# Reading an antibody interface with NEDD8

A flexible peptide tail is awkward to bind, because holding it still costs entropy, and a shallow hydrophobic patch offers little to wrap around. This site on the ubiquitin-like protein NEDD8 presented both: an exposed sheet face bordered by polar residues, and a C-terminal tail mixing leucine, arginine and glycine. The binder was an antibody Fv. All structures and outcomes here came from computed models of the complex, not from measurements.

The NEDD8 sequence was: ILVYLKTTLTGKEIEIDIEPTDKVERIKERVEEKEGIPPQQQRLIYSGKQMNDEKTAADYKILGGSVLHLVLALRGGDGLRQ

The starting antibody was: VH: QVQLQESGPGLVKPSETLSLTCTVSGGSISSSTYSWGWIRQPPGKGLEWIGSILYFGYAIYNPSLKSRVTISVDTSKNQFSLKMNSMTAADTAVYYCARGRFGLDSKTGKILALLMDYWGQGTLVTVSS VL: QSALTQPPSVSGAPGQRVAISCTGSSANNIRGNTVHWYQQLPRTAPKLLIYGNSKRPSGVPDRFSGSQSGTSASLVITGLQPEDEADYFCQSADDIIDALVFGTGTKVTVL

Numbering runs sequentially along each chain, without an antibody numbering scheme. Antibody residues are marked heavy or light, and unmarked residues belong to NEDD8. Each round was made from, and compared with, the best design so far.

## The heavy-chain loops on the sheet and tail

Round 1 combined heavy Y55D+Y58L. Heavy Y55 only grazed K6 and H69, while heavy Y58 lay against R43, I45 and V71 and hydrogen-bonded to Q50. The change was predicted to hurt binding badly, and no reliable pose emerged. Removing both rings probably left the sheet poorly covered, but the mutations could not be judged separately.

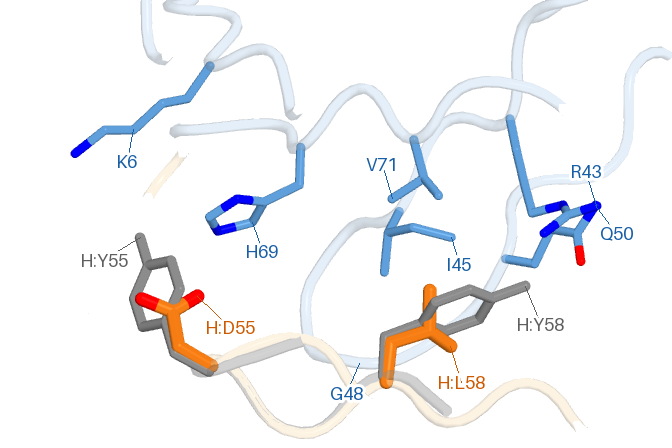
Heavy Y55D+Y58L laid onto the earlier pose near K6, R43, I45, Q50, H69 and V71, with old side chains gray, new ones orange and target residues blue. These views use one predicted model apiece and draw its polar contacts as dashes; a bond that most other predictions lack is treated as absent in the text.

Round 2 examined heavy S32T+L114I. Heavy S32 brushed the K6–G11 turn, and heavy L114 held L74 through both side-chain contact and a backbone hydrogen bond. Predicted binding was greatly diminished, with no dependable placement of the antibody. Both mutations added a branch next to the backbone, which might have disturbed either loop.

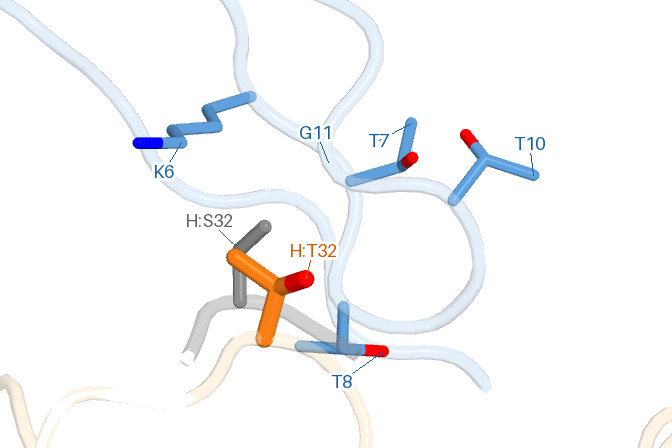
Heavy S32T with K6, T7, T8, T10 and G11.

For round 3, heavy T33G removed a side chain that rested on L9 and T10. The variant was the weaker binder in the prediction. The glycine made a backbone hydrogen bond with T8, but the pose shifted: heavy W49 lost L74, heavy F102 lost L72, and heavy Y58 traded packing against R43 for a hydrogen bond to it. The threonine seemed to help position the whole interface.

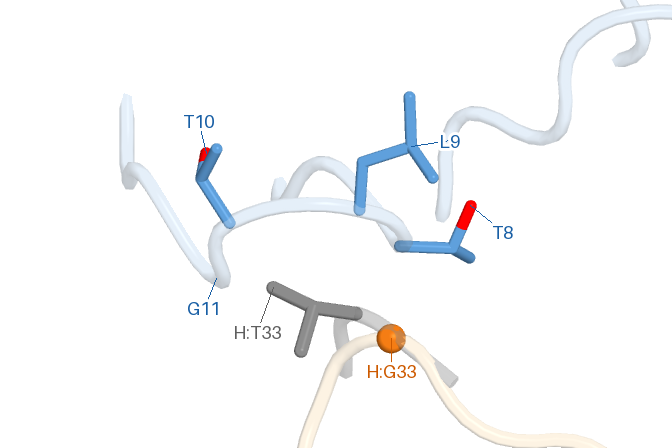
Heavy T33G with T8, L9, T10 and G11.

Round 4 tried heavy Y55R, replacing the tyrosine that skimmed K6 and H69. The variant showed far poorer predicted binding and no trustworthy pose. Repulsion from K6 was conceivable, but aspartate here had also been part of a large loss in round 1. The ring may have supported CDR-H2 more than its faint contacts suggested.

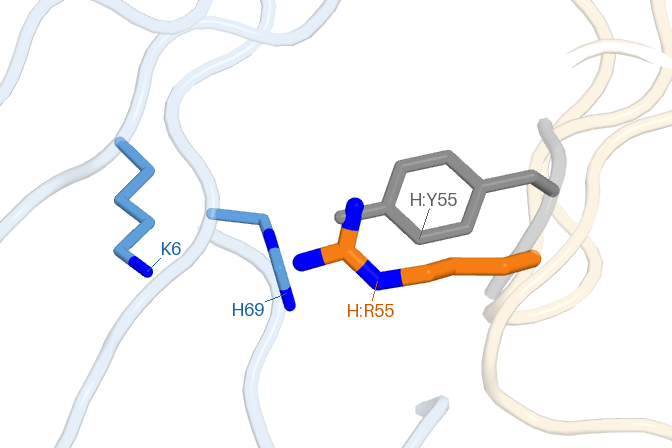
Heavy Y55R with K6 and H69.

Round 5 paired heavy Y58V+light L100G, changing the ring over R43, I45 and V71 and a leucine that touched L74. Predicted affinity was sharply lowered, and the complex could not be modelled with confidence. Hydrophobic surface had been removed at both sheet and tail, so either could have been responsible.

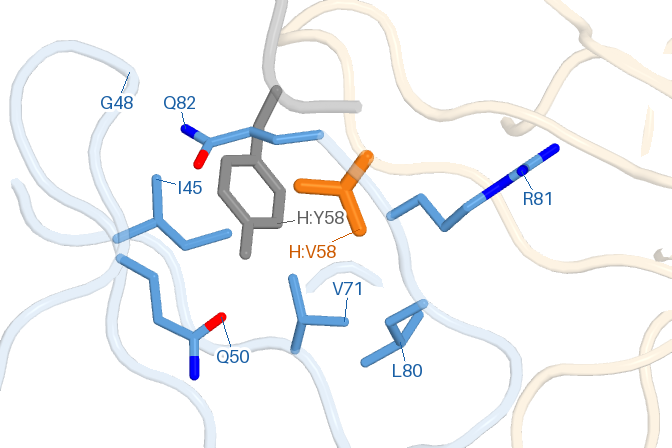
Heavy Y58V with target residues including I45, G48, Q50 and V71.

In round 6, heavy A113P altered a CDR-H3 alanine that sat against R75. In the model it seemed to hurt binding severely, leaving no convincing pose. Proline restricts the backbone, and it may have distorted the loop just where neighboring heavy L114 paired with L74.

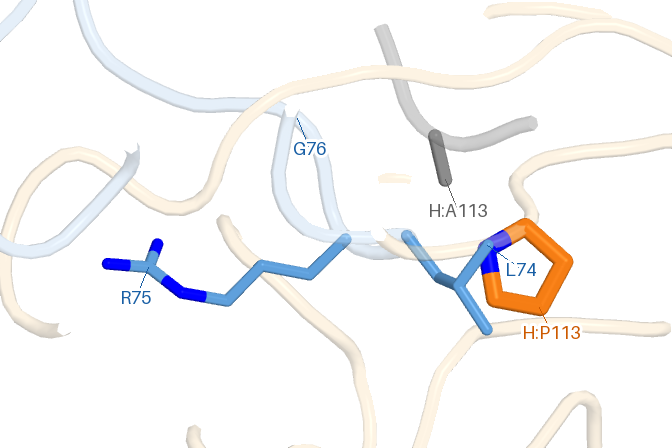
Heavy A113P laid onto the earlier pose beside L74, R75 and G76.

Round 7 tested heavy L112Y+A113P, changing the same alanine and a leucine in faint contact with R75 and G76. This change was predicted to hurt binding greatly, again without a settled pose. Proline alone had done as much, so the round showed only that tyrosine did not rescue it.

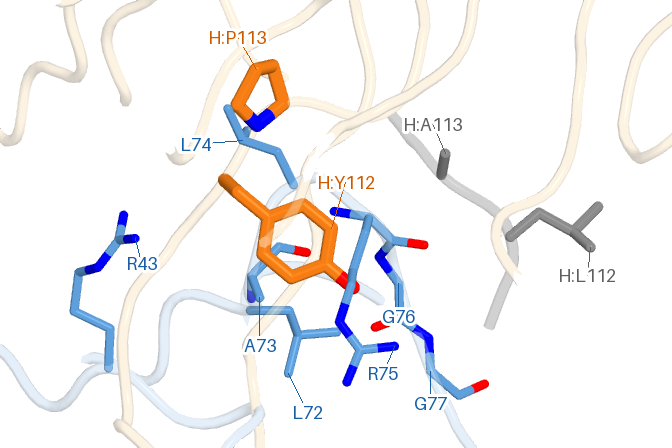
Heavy L112Y+A113P laid onto the earlier pose beside R43 and the L72–G77 stretch.

Round 8 looked at heavy Y58F, which removed just the hydroxyl from the residue that covered R43, I45 and V71 and hydrogen-bonded to Q50. Predicted binding was essentially unaffected. Phenylalanine kept I45 and V71 and leaned on Q50, giving up the hydrogen bond and the R43 contact. The ring apparently did most of the work. The tyrosine stayed.

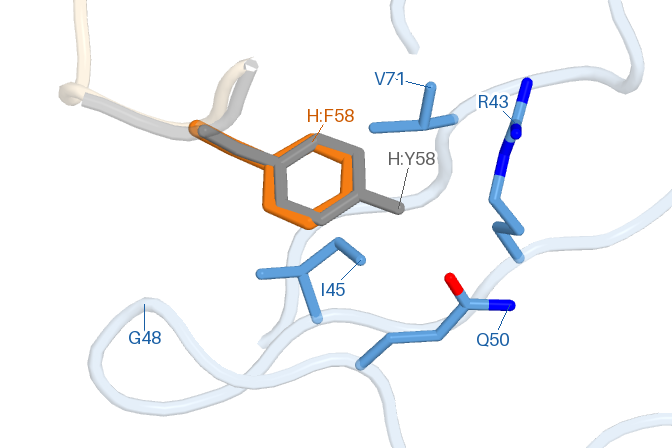
Heavy Y58F with R43, I45, G48, Q50 and V71.

Round 9 made heavy I111V, shortening a residue that touched L9, L72, G76 and L80 and formed a backbone hydrogen bond with G77. The variant was predicted to be neither stronger nor weaker. Valine met G79 instead of L80 and kept the rest, so a slightly smaller branched hydrophobe seemed sufficient. The isoleucine was retained.

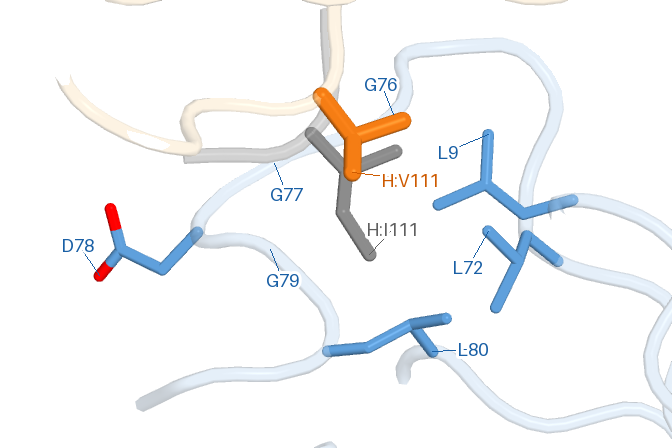
Heavy I111V with L9, L72 and the G76–L80 stretch.

## The light chain and its heavy-chain neighbors

Round 10 introduced light L100Y at the CDR-L3 leucine against L74. The variant showed poorer predicted binding. The tyrosine left L74 and merely grazed D78, and the pose moved. Heavy S32 gained a backbone hydrogen bond with L9, but heavy T33 lost T10, heavy W49 lost L74 and heavy L54 lost V71. The ring was probably too large for the space around L74.

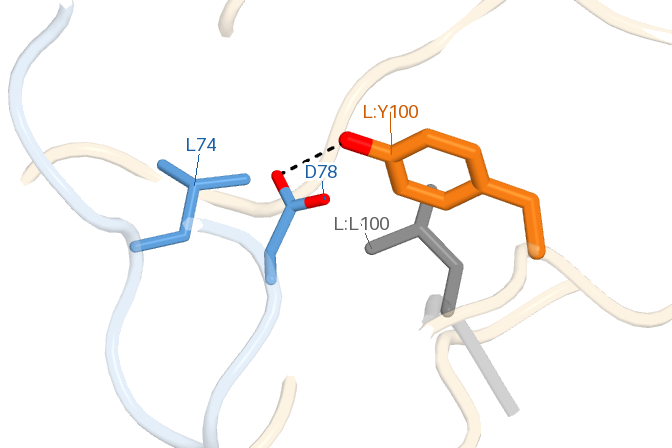
Light L100Y with L74 and D78.

Next came round 11, heavy F56Y+light D98R. Heavy F56 covered I45 and H69. Light D98 formed a salt bridge with R43, touched L74 and hydrogen-bonded to its backbone. Predicted affinity was lowered drastically, and no credible pose was found. Putting arginine opposite R43 was the obvious suspect, although the added hydroxyl near I45 was never tested alone.

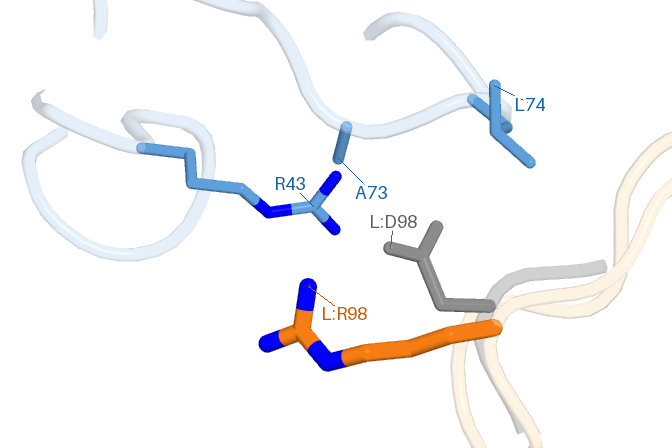
Light D98R laid onto the earlier pose beside R43, A73 and L74.

Round 12 combined heavy A113G+light R31I. The alanine lay against R75, whereas the CDR-L1 arginine had no consistent target contact. In the prediction, the pair seemed to help binding, and it became the best design so far. The glycine only brushed L74, R75 and G76, the isoleucine made no lasting contact, and heavy W49 lost L74, so contacts did not explain the gain. Glycine may have relaxed the loop that proline appeared to strain, or removing a positive charge may have suited the arginine-bearing tail. Both mutations were carried forward.

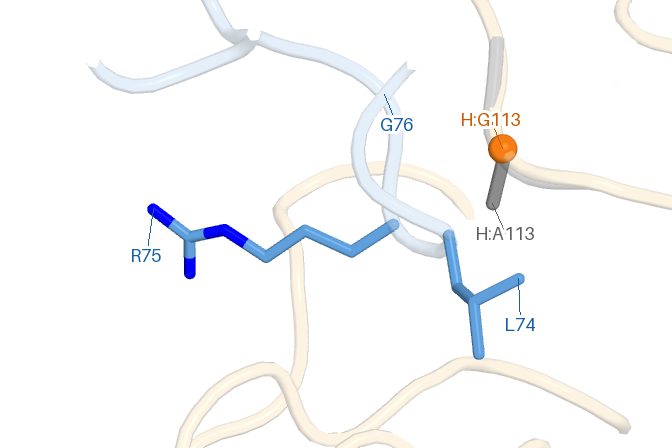
Heavy A113G with L74, R75 and G76.

## CDR-H1 and CDR-H2 across the sheet

Round 13 made heavy Y58I, where the tyrosine now contacted I45 and V71 and still hydrogen-bonded to Q50. The change was predicted to hurt binding heavily, with no reliable pose. Here an aliphatic replacement was finally tested alone. Since phenylalanine had been tolerated, while the leucine and valine variants had also lost their poses, the position appeared to need a broad, flat ring.

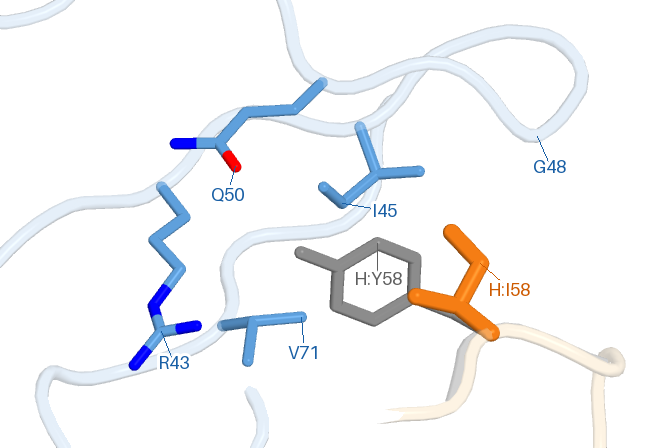
Heavy Y58I laid onto the earlier pose beside R43, I45, G48, Q50 and V71.

Round 14 examined heavy S32F, at a serine that by then rested against G11. Modelled binding was diminished. The phenylalanine kept G11 and reached K6, but a ring beside a charged lysine and an exposed turn probably gained little useful burial.

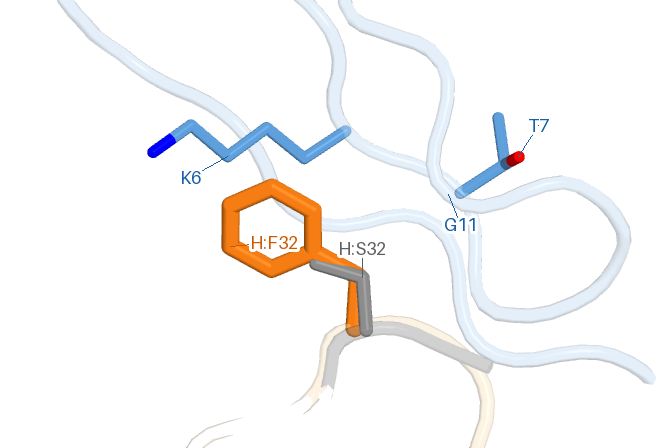
Heavy S32F with K6, T7 and G11.

In round 15, heavy S32W replaced that same serine beside G11. This variant was predicted to be the weaker binder. Tryptophan touched K6, G11 and H69, yet the wider reach did not pay. The contacts gave no clear cause, though both aromatic results suggested that this edge suited a small polar residue.

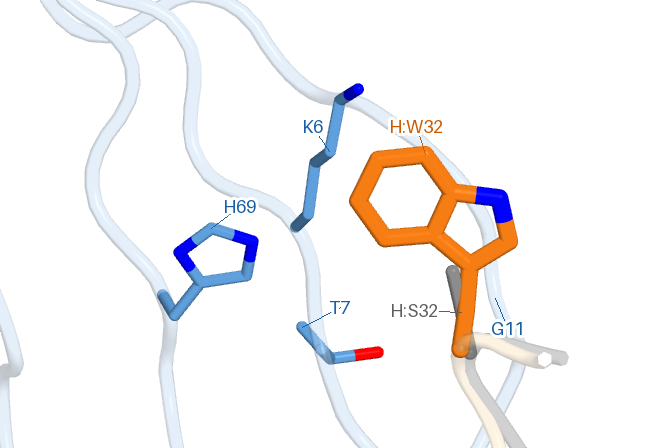
Heavy S32W with K6, T7, G11 and H69.

Round 16 tried heavy L54F, at the leucine lying against T8 and V71. The variant showed better predicted binding and became the best design so far. Phenylalanine kept the same partners while its neighbors gained contacts: heavy Y55 with H69, heavy F56 with V71 and heavy F102 with T8. Heavy I111 lost L9 and I37. The larger ring probably filled out the aromatic cluster and seated it more snugly on the sheet.

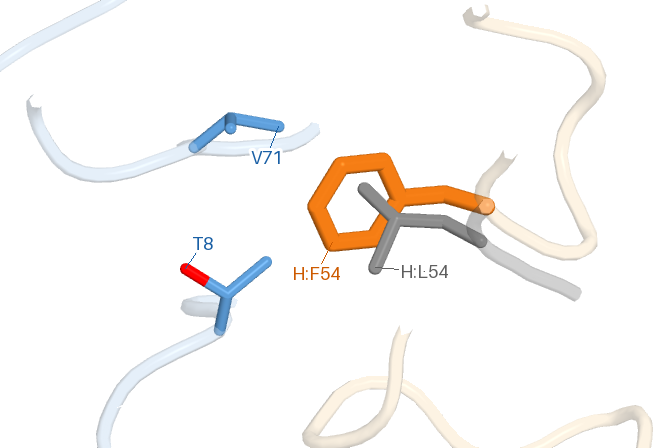
Heavy L54F with T8 and V71.

## CDR-H3 and CDR-L3 along the tail

Round 17 considered heavy L112V, at the leucine that skimmed R75 and G76. Predicted affinity was raised, making this the best design so far. Valine only grazed G76, and light D95 lost a hydrogen bond to the R75 backbone, so the contacts offered no explanation. Valine's preference for an extended backbone might have steadied CDR-H3 alongside the tail.

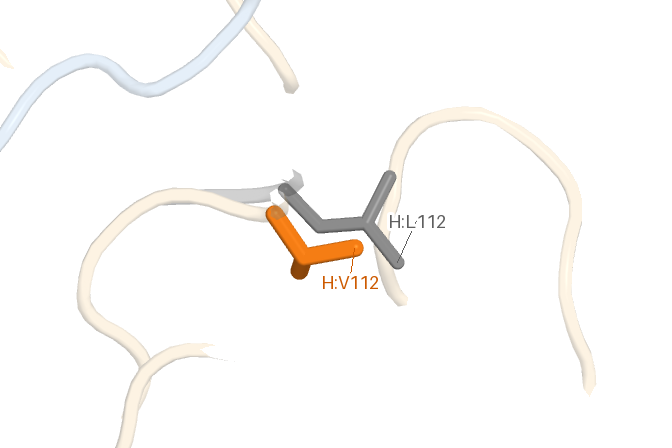
Heavy L112V, with no target residue close enough to be drawn.

Round 18 made light A99L, enlarging an alanine in slight contact with L74. In the model it seemed to hurt binding, and it was not kept. The leucine found no steady partner, while light L100 lost L74 and heavy Y58 stopped packing against R43. The extra bulk probably disturbed its neighbors.

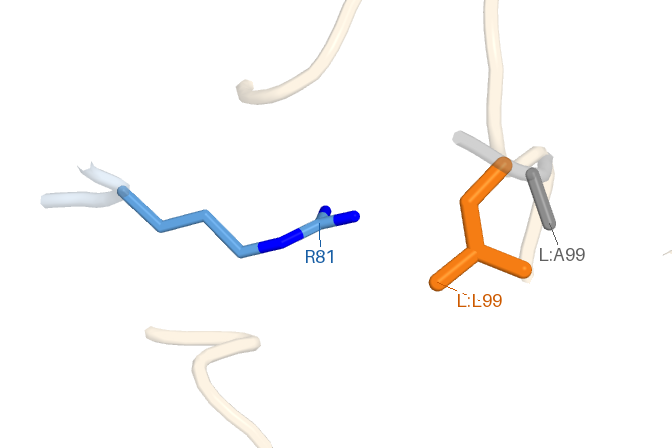
Light A99L with R81, the old binder laid onto the new pose.

## The assembled interface

The best design overall came from round 17 and carried heavy L54F+L112V+A113G and light R31I. It was predicted to bind far better than the starting antibody, with a confidently modelled interface.

Its sequence was: VH: QVQLQESGPGLVKPSETLSLTCTVSGGSISSSTYSWGWIRQPPGKGLEWIGSIFYFGYAIYNPSLKSRVTISVDTSKNQFSLKMNSMTAADTAVYYCARGRFGLDSKTGKIVGLLMDYWGQGTLVTVSS VL: QSALTQPPSVSGAPGQRVAISCTGSSANNIIGNTVHWYQQLPRTAPKLLIYGNSKRPSGVPDRFSGSQSGTSASLVITGLQPEDEADYFCQSADDIIDALVFGTGTKVTVL

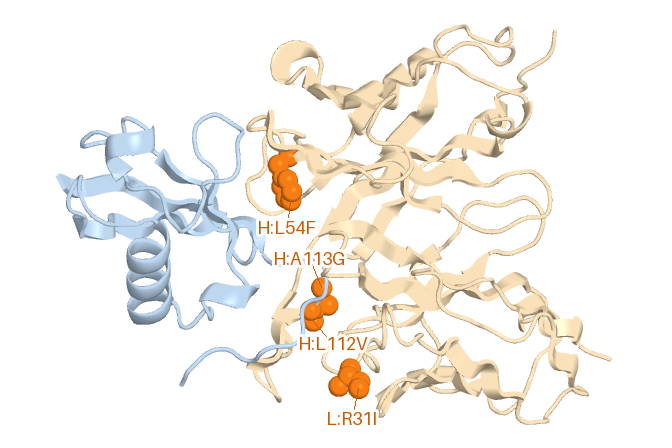
The whole final complex, with NEDD8 pale blue, the antibody pale orange and side chains that differ from the start as orange spheres.

On the sheet, the predictions favored aromatic cover over T8, I45, H69 and V71, supplied by heavy F54, Y55, F56 and Y58, with heavy F102 bridging to L72 and L74. Heavy position 58 needed its ring but could spare the hydroxyl. At the neighboring turn, the models preferred serine at heavy 32 and threonine at heavy 33.

Along the tail, the favored design used backbone hydrogen bonds from heavy G109, I111 and L114 and light T34. Heavy 111 accepted isoleucine or valine, heavy 112 did better with valine than leucine, and heavy 113 was small. Heavy L114 and light A93 and L100 surrounded L74, while light D95 and D98 formed salt bridges with R75 and R43, respectively.

The predictions argued against proline at heavy 113, arginine at heavy 55, glycine at heavy 33, aliphatic residues at heavy 58, and extra bulk at heavy 32 or light 99 and 100. Positive charge facing R43 also looked risky, though that evidence came only from a paired mutation.